User: The target is a helix-turn-helix DNA binding domain protein from Wilnyevirus billnye, possibly just one domain of it: MSEIQAMDPMAYRLLAIRRGLILKIDTGMELTRTATSLSVARRDGLTDKRTNRGALKDVNAFLETHGVPAAWSRTYPNG

The starting binder is a nanobody: DVQLQASGGGSVQAGGSLRLSCVASQNISSFAVMGWYRQVPGSQRERVALIGYKIAFLAGSVEGRFTISRDNAKNSIYLQMNNLKPEDSAVYYCRALSDSSYWGQGTQVTVSS

A model of the two together, with the target as the first chain:
Amino acid sequence: MSEIQAMDPMAYRLLAIRRGLILKIDTGMELTRTATSLSVARRDGLTDKRTNRGALKDVNAFLETHGVPAAWSRTYPNG
Amino acid sequence: DVQLQASGGGSVQAGGSLRLSCVASQNISSFAVMGWYRQVPGSQRERVALIGYKIAFLAGSVEGRFTISRDNAKNSIYLQMNNLKPEDSAVYYCRALSDSSYWGQGTQVTVSS
């Protein structure tokens, strides 16, 4: 199990946003019907990108600062 | 390659202030995250402060005392350190992060009792 600040609420939120971005890239689906993961990432100030791929890169950069390795979509496995 | 130059360190008494600067060799608007880390001998670098497009994150130990800011026109980030304590003594490194991690040279901060 990673030591990514298991008590750090920001790390948990970043992981949830990342999962939603990857799901959107790979399937076209969103995790919820109320907001896109891209819109959440932009609202929270994590990214200024208007694409899921660009936002994923930015969220991965934040997660790396928490000791979490980057994860990519199956569609674009190198980002 | 990105070159980062950190400066502004020095010696101060406890309760004092210092302002660190980090200048990049290229346009910093393209980096999603920049920030400051610090290291004492024998320990790993620890995260102090990060800054993205709209959000800043500060380690709990420095919250309320340190402020991070970003000036894209000067390709720089800054760390304003107020109410310094001896436990803040360390070498401070700036970092720029995108696909790769770029680190500056360190600048020493020494806080005396």
């Amino acid at each position: 199990m990673s030591e990514i600040q298991a008590m750090d609420p920001m790390a948990y939120r970043l992981l949830a946003i990342r999962r939603g971005l990857i799901l959107k890239i790979d399937t076209g689906m969103e995790l919820t019907r109320t907001a896109t993961s891209l819109s959440v990432a932009r609202r929270d100030g994590l990214t200024d990108k208007r694409t899921n791929r660009g936002a994923l890169k930015d969220v991965n950069a934040f997660l790396e600062t928490h000791g979490v390795p980057a994860a990519w979509s199956r569609t674009y496995p190198n980002g | 390659d990105v070159q980062l130059q950190a400066s502004g360190g020095g010696s101060v008494q406890a309760g004092g202030s210092l302002r660190l600067s980090c200048v990049a060799s290229q346009n910093i608007s393209s980096f999603a995250v920049m920030g400051w880390y610090r290291q004492v001998p024998g320990s790993q670098r620890e995260r102090v402060a990060l800054i993205g497009y709209k959000i800043a994150f500060l380690a709990g130990s420095v919250e309320g005392r340190f402020t991070i800011s970003r000036d894209n026109a000067k390709n720089s980030i800054y760390l304003q350190m107020n109410n310094l304590k001896p436990e803040d003594s360390a070498v401070y490194y700036c970092r720029a992060l995108s696909d790769s991690s770029y680190w500056g040279q360190g600048t020493q901060v020494t806080v005396s009792s």

Where is the site?

Model: On the target, it spans helical residues Met10, Arg42, Asp44, Asp58, Val59, Ala61, Phe62, Thr65 and His66, and loop residues Asp8, Gly45, Leu46, Thr47 and Asp48. All structures and binding effects here come from computation, not measurement.

Each step alters the incumbent, the best binder so far, beginning with the starting nanobody, which the model cannot place reliably on the target. Residues are numbered sequentially along each chain, not by an antibody scheme.

User: What happens when the binder's Gly52, in CDR2, changes to Phe?

Model: The calculation disfavors it. An aromatic ring adds considerable bulk where there was no side chain, but the placement is uncertain before and after, so contacts offer no explanation.

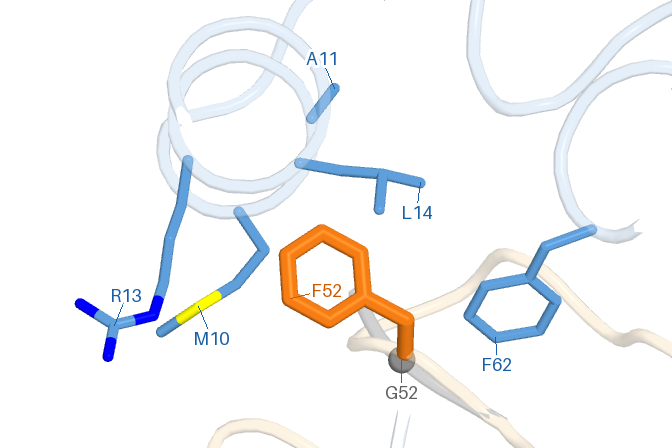
Gly52 to Phe near target Met10, Leu14 and Phe62, with the old binder laid onto the new pose; the old side chain is gray, the new one orange and target residues blue. Each close-up shows one of several predicted models, with close polar atoms joined by dashes; some don't hold up in repeat predictions, and the text doesn't count them.

User: And Gly52 to Ile?

Model: It ranks worse than the incumbent. This branched, nonpolar side chain also leaves the binding mode unresolved, and Gly52 stays.

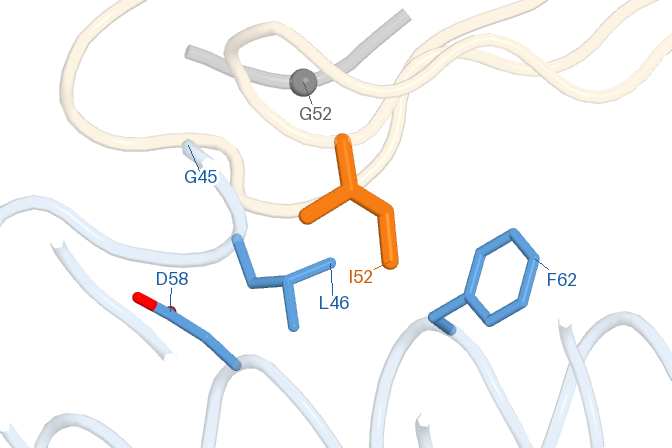
Gly52 to Ile, with target Gly45, Leu46, Asp58 and Phe62.

User: What about Leu97 to Asp, in CDR3?

Model: That is computed to be unfavorable. It trades a greasy side chain for a negative charge, which is costly to bury, though without a dependable pose that reason is only a guess.

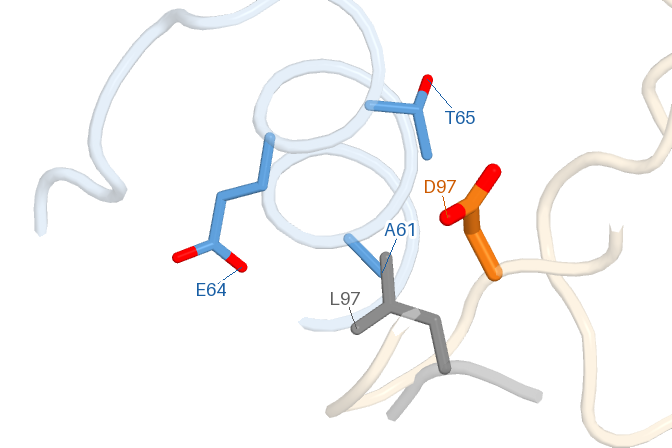
Leu97 to Asp, with target Ala61, Glu64 and Thr65.

User: Back in CDR2, how does Phe57 to Gly fare?

Model: It scores below the incumbent. Losing the ring removes nonpolar surface and loosens the backbone, but neither version docks clearly enough to show which matters.

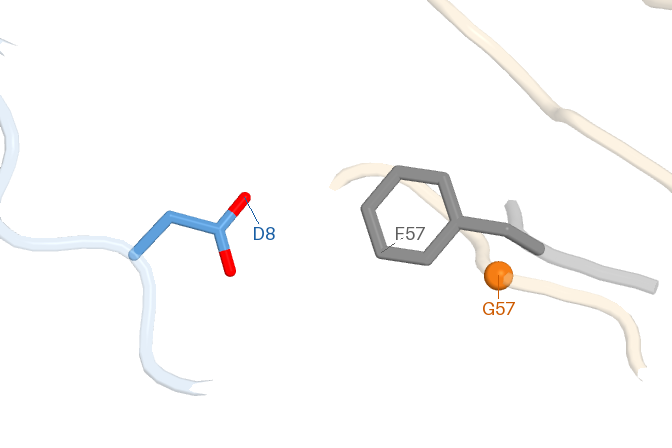
Phe57 to Gly, with target Asp8.

User: Suppose Asp99, in CDR3, changes to Arg.

Model: The step is predicted to be harmless, ranking about level. Reversing the charge brings no trustworthy pose, and the incumbent keeps Asp99.

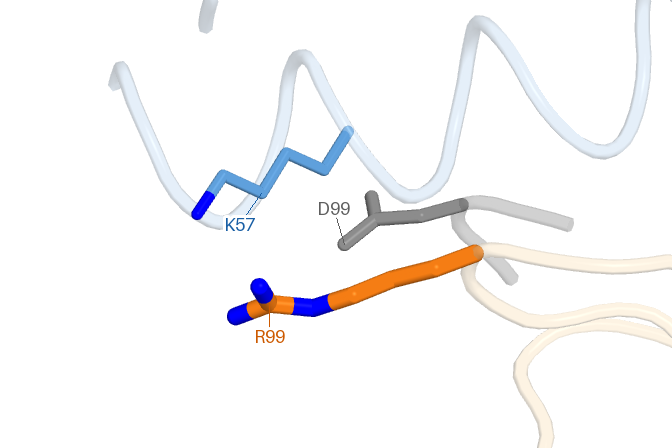
Asp99 to Arg, with target Lys57.

User: What does Val33 to Leu do in CDR1?

Model: It is disfavored. Leucine is just one carbon larger and branches farther from the backbone; with the complex still ill defined, the cause is unclear.

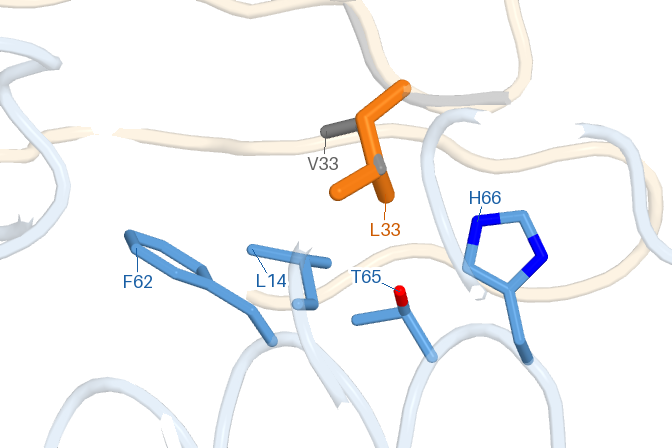
Val33 to Leu, with the old binder laid onto the new pose, near target Leu14, Phe62, Thr65 and His66.

User: And Val33 to Arg?

Model: This is predicted to be harmful. A long, charged side chain does not settle the docking either, so the starting sequence remains the incumbent.

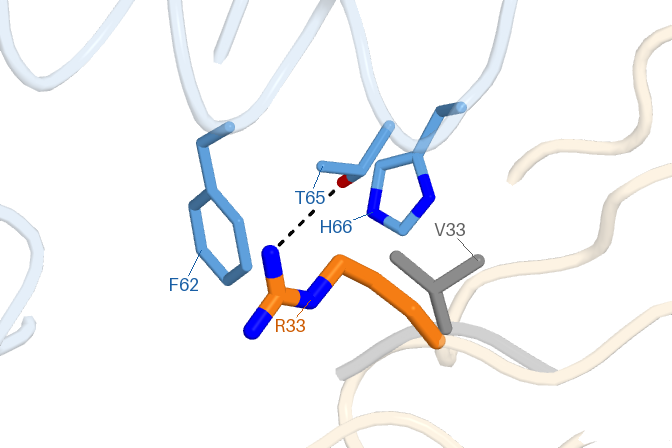
Val33 to Arg, with the old binder laid onto the new pose, near target Phe62, Thr65 and His66.

User: How about Lys54 to Arg, in CDR2?

Model: The calculation favors it, and Arg54 is carried forward. The previously unplaced binder now has a credible pose. Arg54 hydrogen-bonds to the backbone of target Arg42, rests against target Gly45 and forms a main-chain hydrogen bond with that glycine. Since the charge is unchanged, the likely advantage is arginine's flat guanidinium group, with its longer reach and richer hydrogen bonding.

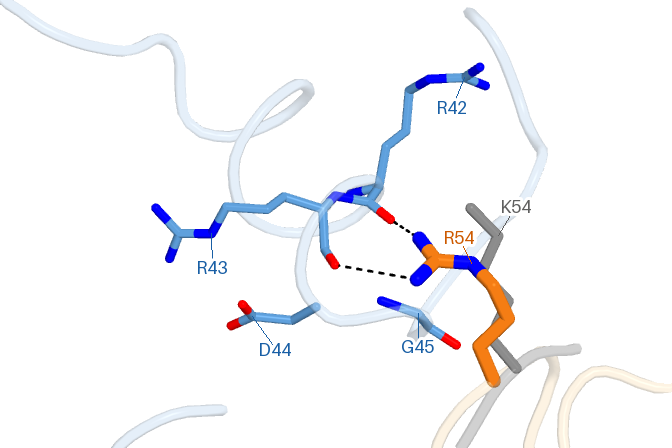
Lys54 to Arg, with target Arg42, Arg43, Asp44 and Gly45.

User: What if Arg54 then changes to Met?

Model: It ranks worse. The pose becomes unreliable, leaving no clear counterpart to the bonds with target Arg42 and Gly45. Methionine is long, but its side chain has neither charge nor hydrogen-bond donors, suggesting that length alone is insufficient.

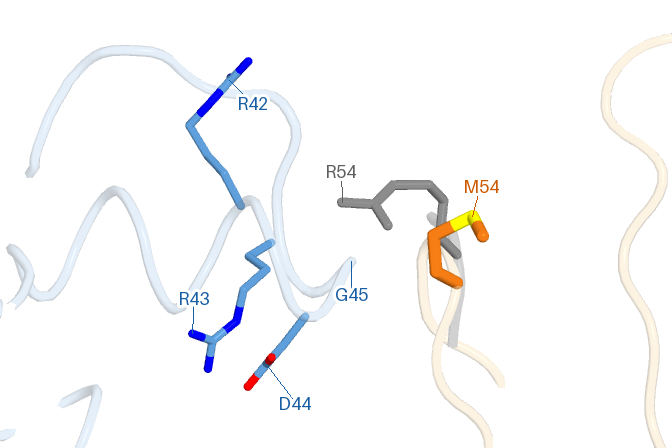
Arg54 to Met, with target Arg42, Arg43, Asp44 and Gly45.

User: Next door, what does Ile55 to Tyr do?

Model: It scores below the incumbent. Ile55 sits against target Met10 and Phe62, a nonpolar patch that suits it, whereas the Tyr55 variant has no dependable placement. The larger ring may be hard to accommodate with the loop as it stands.

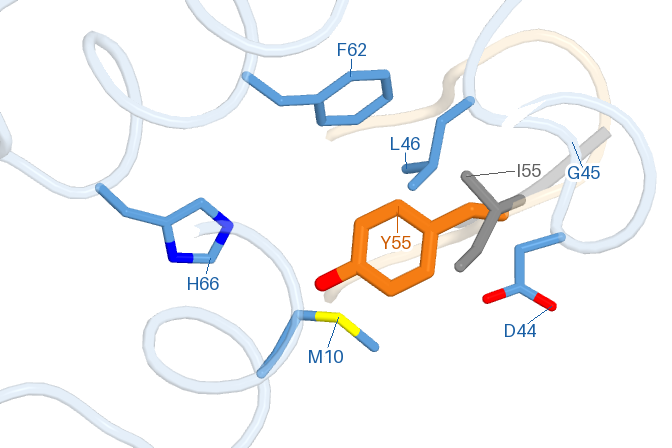
Ile55 to Tyr, with target Met10, Leu46, Phe62 and His66.

User: Take Arg54 to Pro together with Arg95 to Met, in CDR3.

Model: The pair is computed to be strongly unfavorable, and the defined pose is lost. Arg95 only grazes target Thr65, while Arg54 bonds to target Arg42 and Gly45. Proline lacks a backbone NH and restricts the loop, making it the likelier cause, though this step cannot separate the changes.

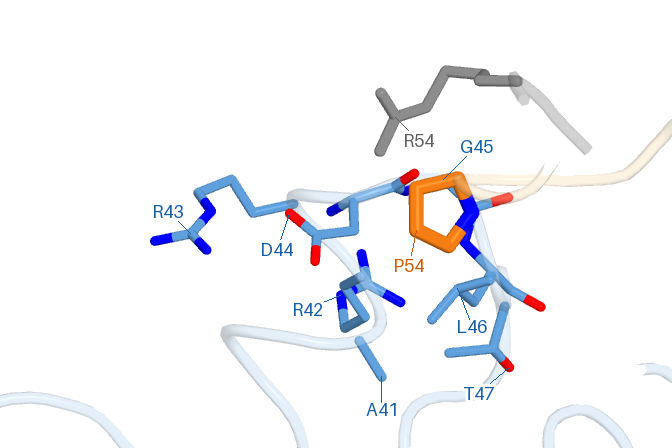
Arg54 to Pro, with the variant laid onto the earlier design's pose, near target Arg42, Asp44, Gly45 and Leu46.

User: And Leu97 to Ile?

Model: It ranks about the same, so Leu97 stays. Either isomer leans on target Ala61, a small nonpolar contact that seems indifferent to branching. Binder Arg95 gains a salt bridge with target Glu64, without a clear predicted benefit.

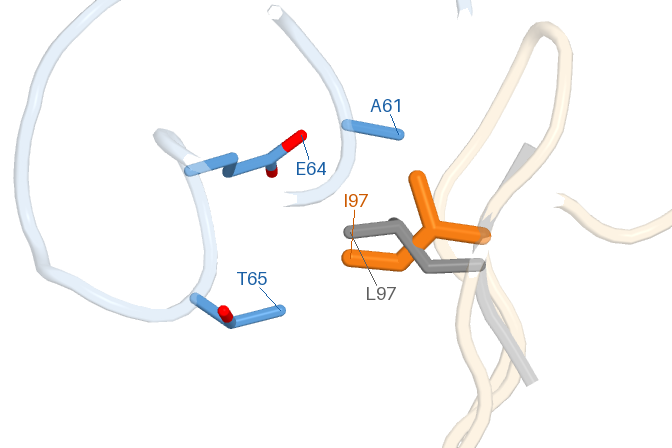
Leu97 to Ile, with target Ala61, Glu64 and Thr65.

User: What comes of Gly52 to Met with Tyr53 to Ala, both in CDR2?

Model: Together they score far above the incumbent, and both are carried forward. Gly52 only brushes target Gly45 and Phe62, but Met52 nestles against target Leu46, Asp58 and Phe62. Ala53 keeps the main-chain bond to target Gly45 and the contact with Thr47, giving up the tyrosine's contact with target Asp48 and hydrogen bond to Lys49.

Elsewhere, the binder's framework Arg47 gains a salt bridge with target Glu3 and meets Thr65 and His66, while binder Ile55 leaves target Phe62. Flexible methionine plausibly fills a nonpolar gap as alanine lets the loop resettle, but neither change can take the credit alone.

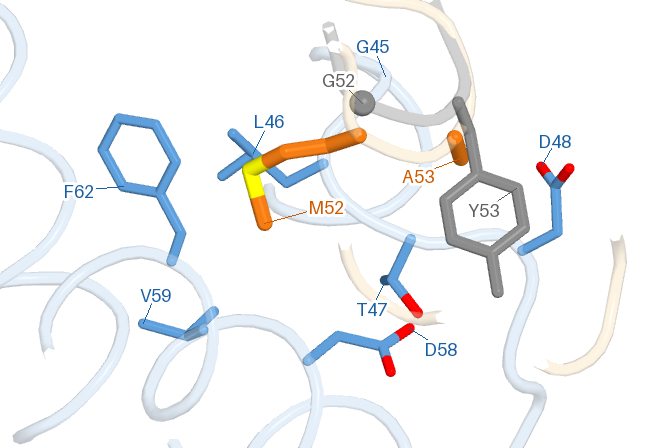
Tyr53 to Ala and Gly52 to Met, with target Gly45, Leu46, Thr47, Asp58 and Phe62.

User: How does Phe57 to Leu compare?

Model: It ranks far worse. Leucine still touches target Met10 and Phe62, as the ring does. Binder Met52 gains target Leu14 but loses Asp58, and binder Arg47 loses its bridge to target Glu3. These shifts hardly explain so large a drop; with glycine also disfavored earlier, a broad aromatic face may matter here.

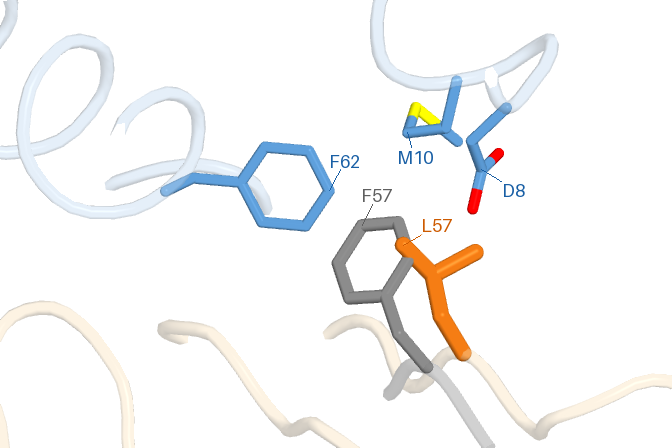
Phe57 to Leu, with target Asp8, Met10 and Phe62.

User: What if Arg54 goes back to Lys?

Model: The calculation strongly disfavors that. Lysine preserves the contact and main-chain bond with target Gly45, but loses the hydrogen bond to the target's Arg42 backbone and a salt bridge that Arg54 now makes with target Asp48. Binder Met52 also slips off target Asp58. Apparently guanidinium can span partners that lysine's amine cannot.

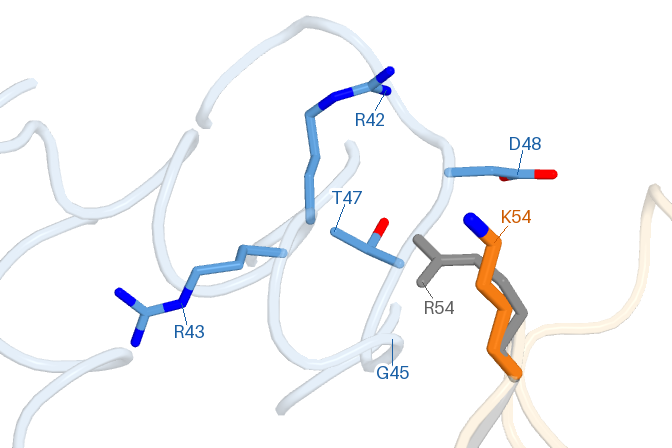
Arg54 to Lys, with target Arg42, Gly45, Thr47 and Asp48.

User: Consider Val33 to Ala alongside Arg54 to Thr.

Model: That is predicted to be very harmful, and the binder can no longer be placed reliably. Val33 lies against target Ala61 and Phe62, and alanine offers less surface. Threonine is uncharged and probably too short to replace arginine's links to target Arg42 and Asp48. Either loss could contribute.

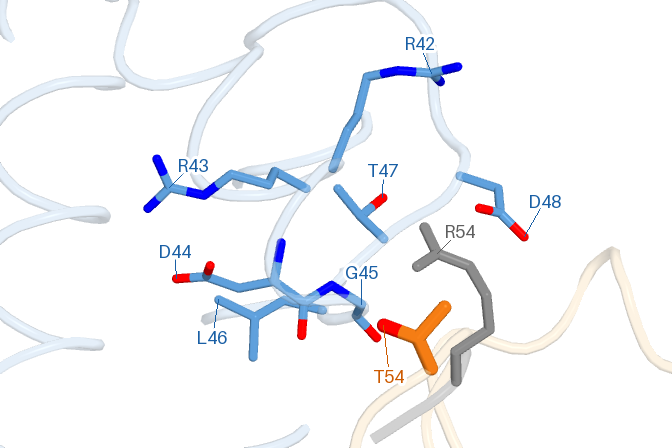
Arg54 to Thr, with the variant laid onto the earlier design's pose, near target Arg42, Gly45 and Asp48.

User: And Met52 to Leu with Leu97 to Tyr?

Model: The combination scores far below the incumbent. Leu52 keeps target Leu46 and Phe62 but not Asp58. Tyr97 extends beyond target Ala61 to Glu64 and Thr65, and binder Val33 also gains Thr65. Meanwhile, binder Arg47 loses target Glu3 and Thr65, and binder Ala53 loses its main-chain bond to target Gly45. The new contacts seem not to repay a disturbed CDR2, though either change could be responsible.

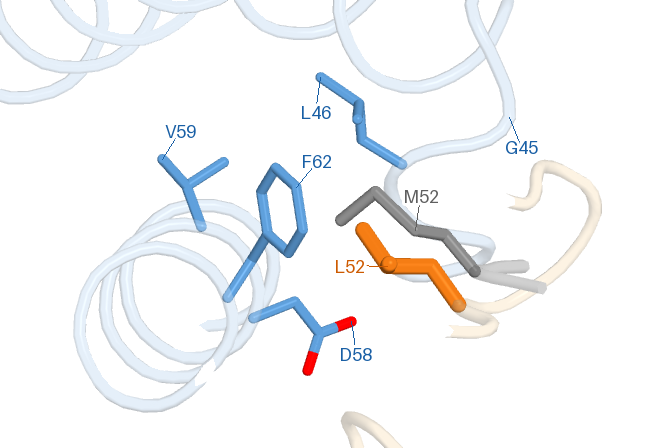
Met52 to Leu, with target Gly45, Leu46, Asp58 and Phe62.

User: What does Ile55 to Tyr do in the present incumbent?

Model: Here it is computed to be favorable, and Tyr55 is kept. Ile55 lies against target Gly45 and Leu46. Tyrosine retains the main-chain bond to Gly45, covers target Met10, Leu46 and Phe62, and hydrogen-bonds to target Asp8, as suits a nonpolar ring with a polar tip. Binder Phe57 trades target Met10 for His66, and binder Met52 loses target Asp58.

The same change ranked worse before Met52 and Ala53 arrived, so that pair presumably positions the loop to accept the ring.

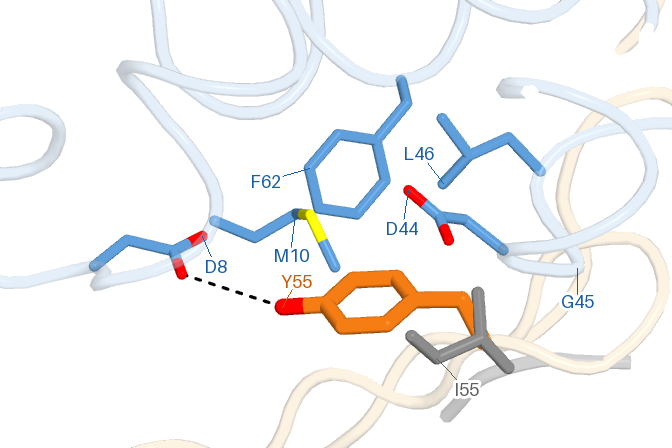
Ile55 to Tyr, with target Asp8, Met10, Gly45, Leu46 and Phe62.

User: What about Met52 to Gly together with Arg54 to Lys?

Model: It ranks far worse, with no reliable docking. Glycine removes the side chain that meets target Leu46 and Phe62, and lysine replaces the group linking target Arg42 and Asp48. Lysine alone was already strongly disfavored, so glycine's share is uncertain.

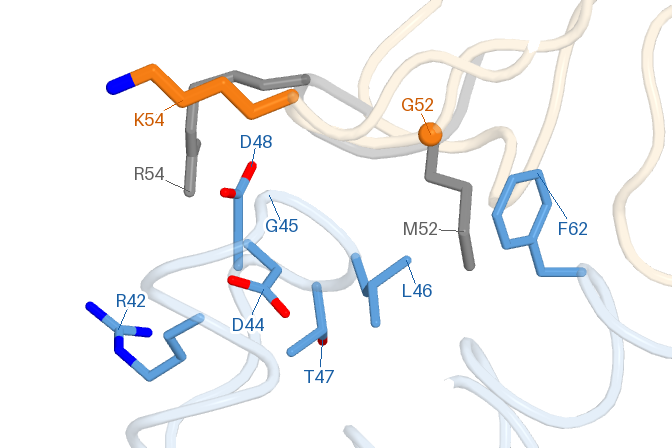
Arg54 to Lys and Met52 to Gly, with target Arg42, Gly45, Leu46, Asp48 and Phe62.

User: Which design is best overall?

Model: The one carrying Gly52 to Met, Tyr53 to Ala, Lys54 to Arg and Ile55 to Tyr, all in CDR2. It ranks far better than the start, and its interface is predicted with confidence.

Its sequence is: DVQLQASGGGSVQAGGSLRLSCVASQNISSFAVMGWYRQVPGSQRERVALIMARYAFLAGSVEGRFTISRDNAKNSIYLQMNNLKPEDSAVYYCRALSDSSYWGQGTQVTVSS

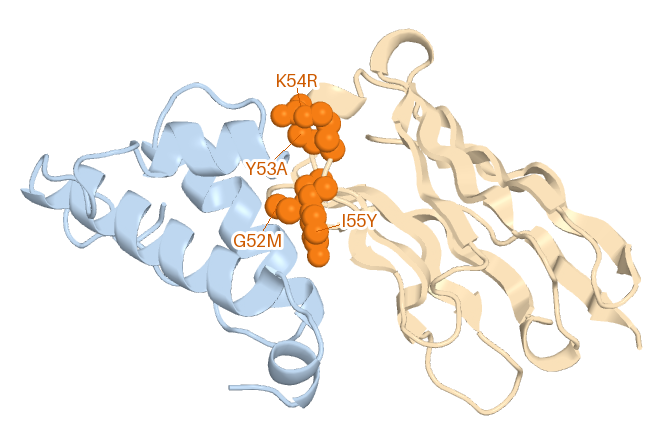
The whole final complex, with the target pale blue, the binder pale orange and side chains that differ from the start as orange spheres.

User: So what does this target want from a binder?

Model: The predictions favor a CDR2 that grips the target's loop while covering the neighboring nonpolar patch. Binder positions 53 to 55 make main-chain hydrogen bonds with target Gly45. The clearest side-chain preference is arginine at 54, reaching the target's Arg42 backbone and Asp48.

Around target Met10, Leu46 and Phe62, they favor flexible, nonpolar Met52 paired with small Ala53, and aromatic rings at 55 and 57. Tyr55 adds a hydrogen bond to target Asp8, but is favored only with that pair present. On the target helix from Asp58 to His66, binder Ala32, Val33, Leu50 and Leu97 supply modest nonpolar contacts, and framework Arg47 bonds to the target's Thr65 backbone. Position 97 tolerates isoleucine.

The calculations argue against replacing Arg54, even with lysine, and against shrinking Phe57. Leucine or arginine at 33, phenylalanine or isoleucine at 52, and aspartate at 97 are also disfavored, though only tested before the binder had a clear pose. Added contacts do not guarantee better predicted binding, especially when the CDR2 hydrogen bonds are lost along the way.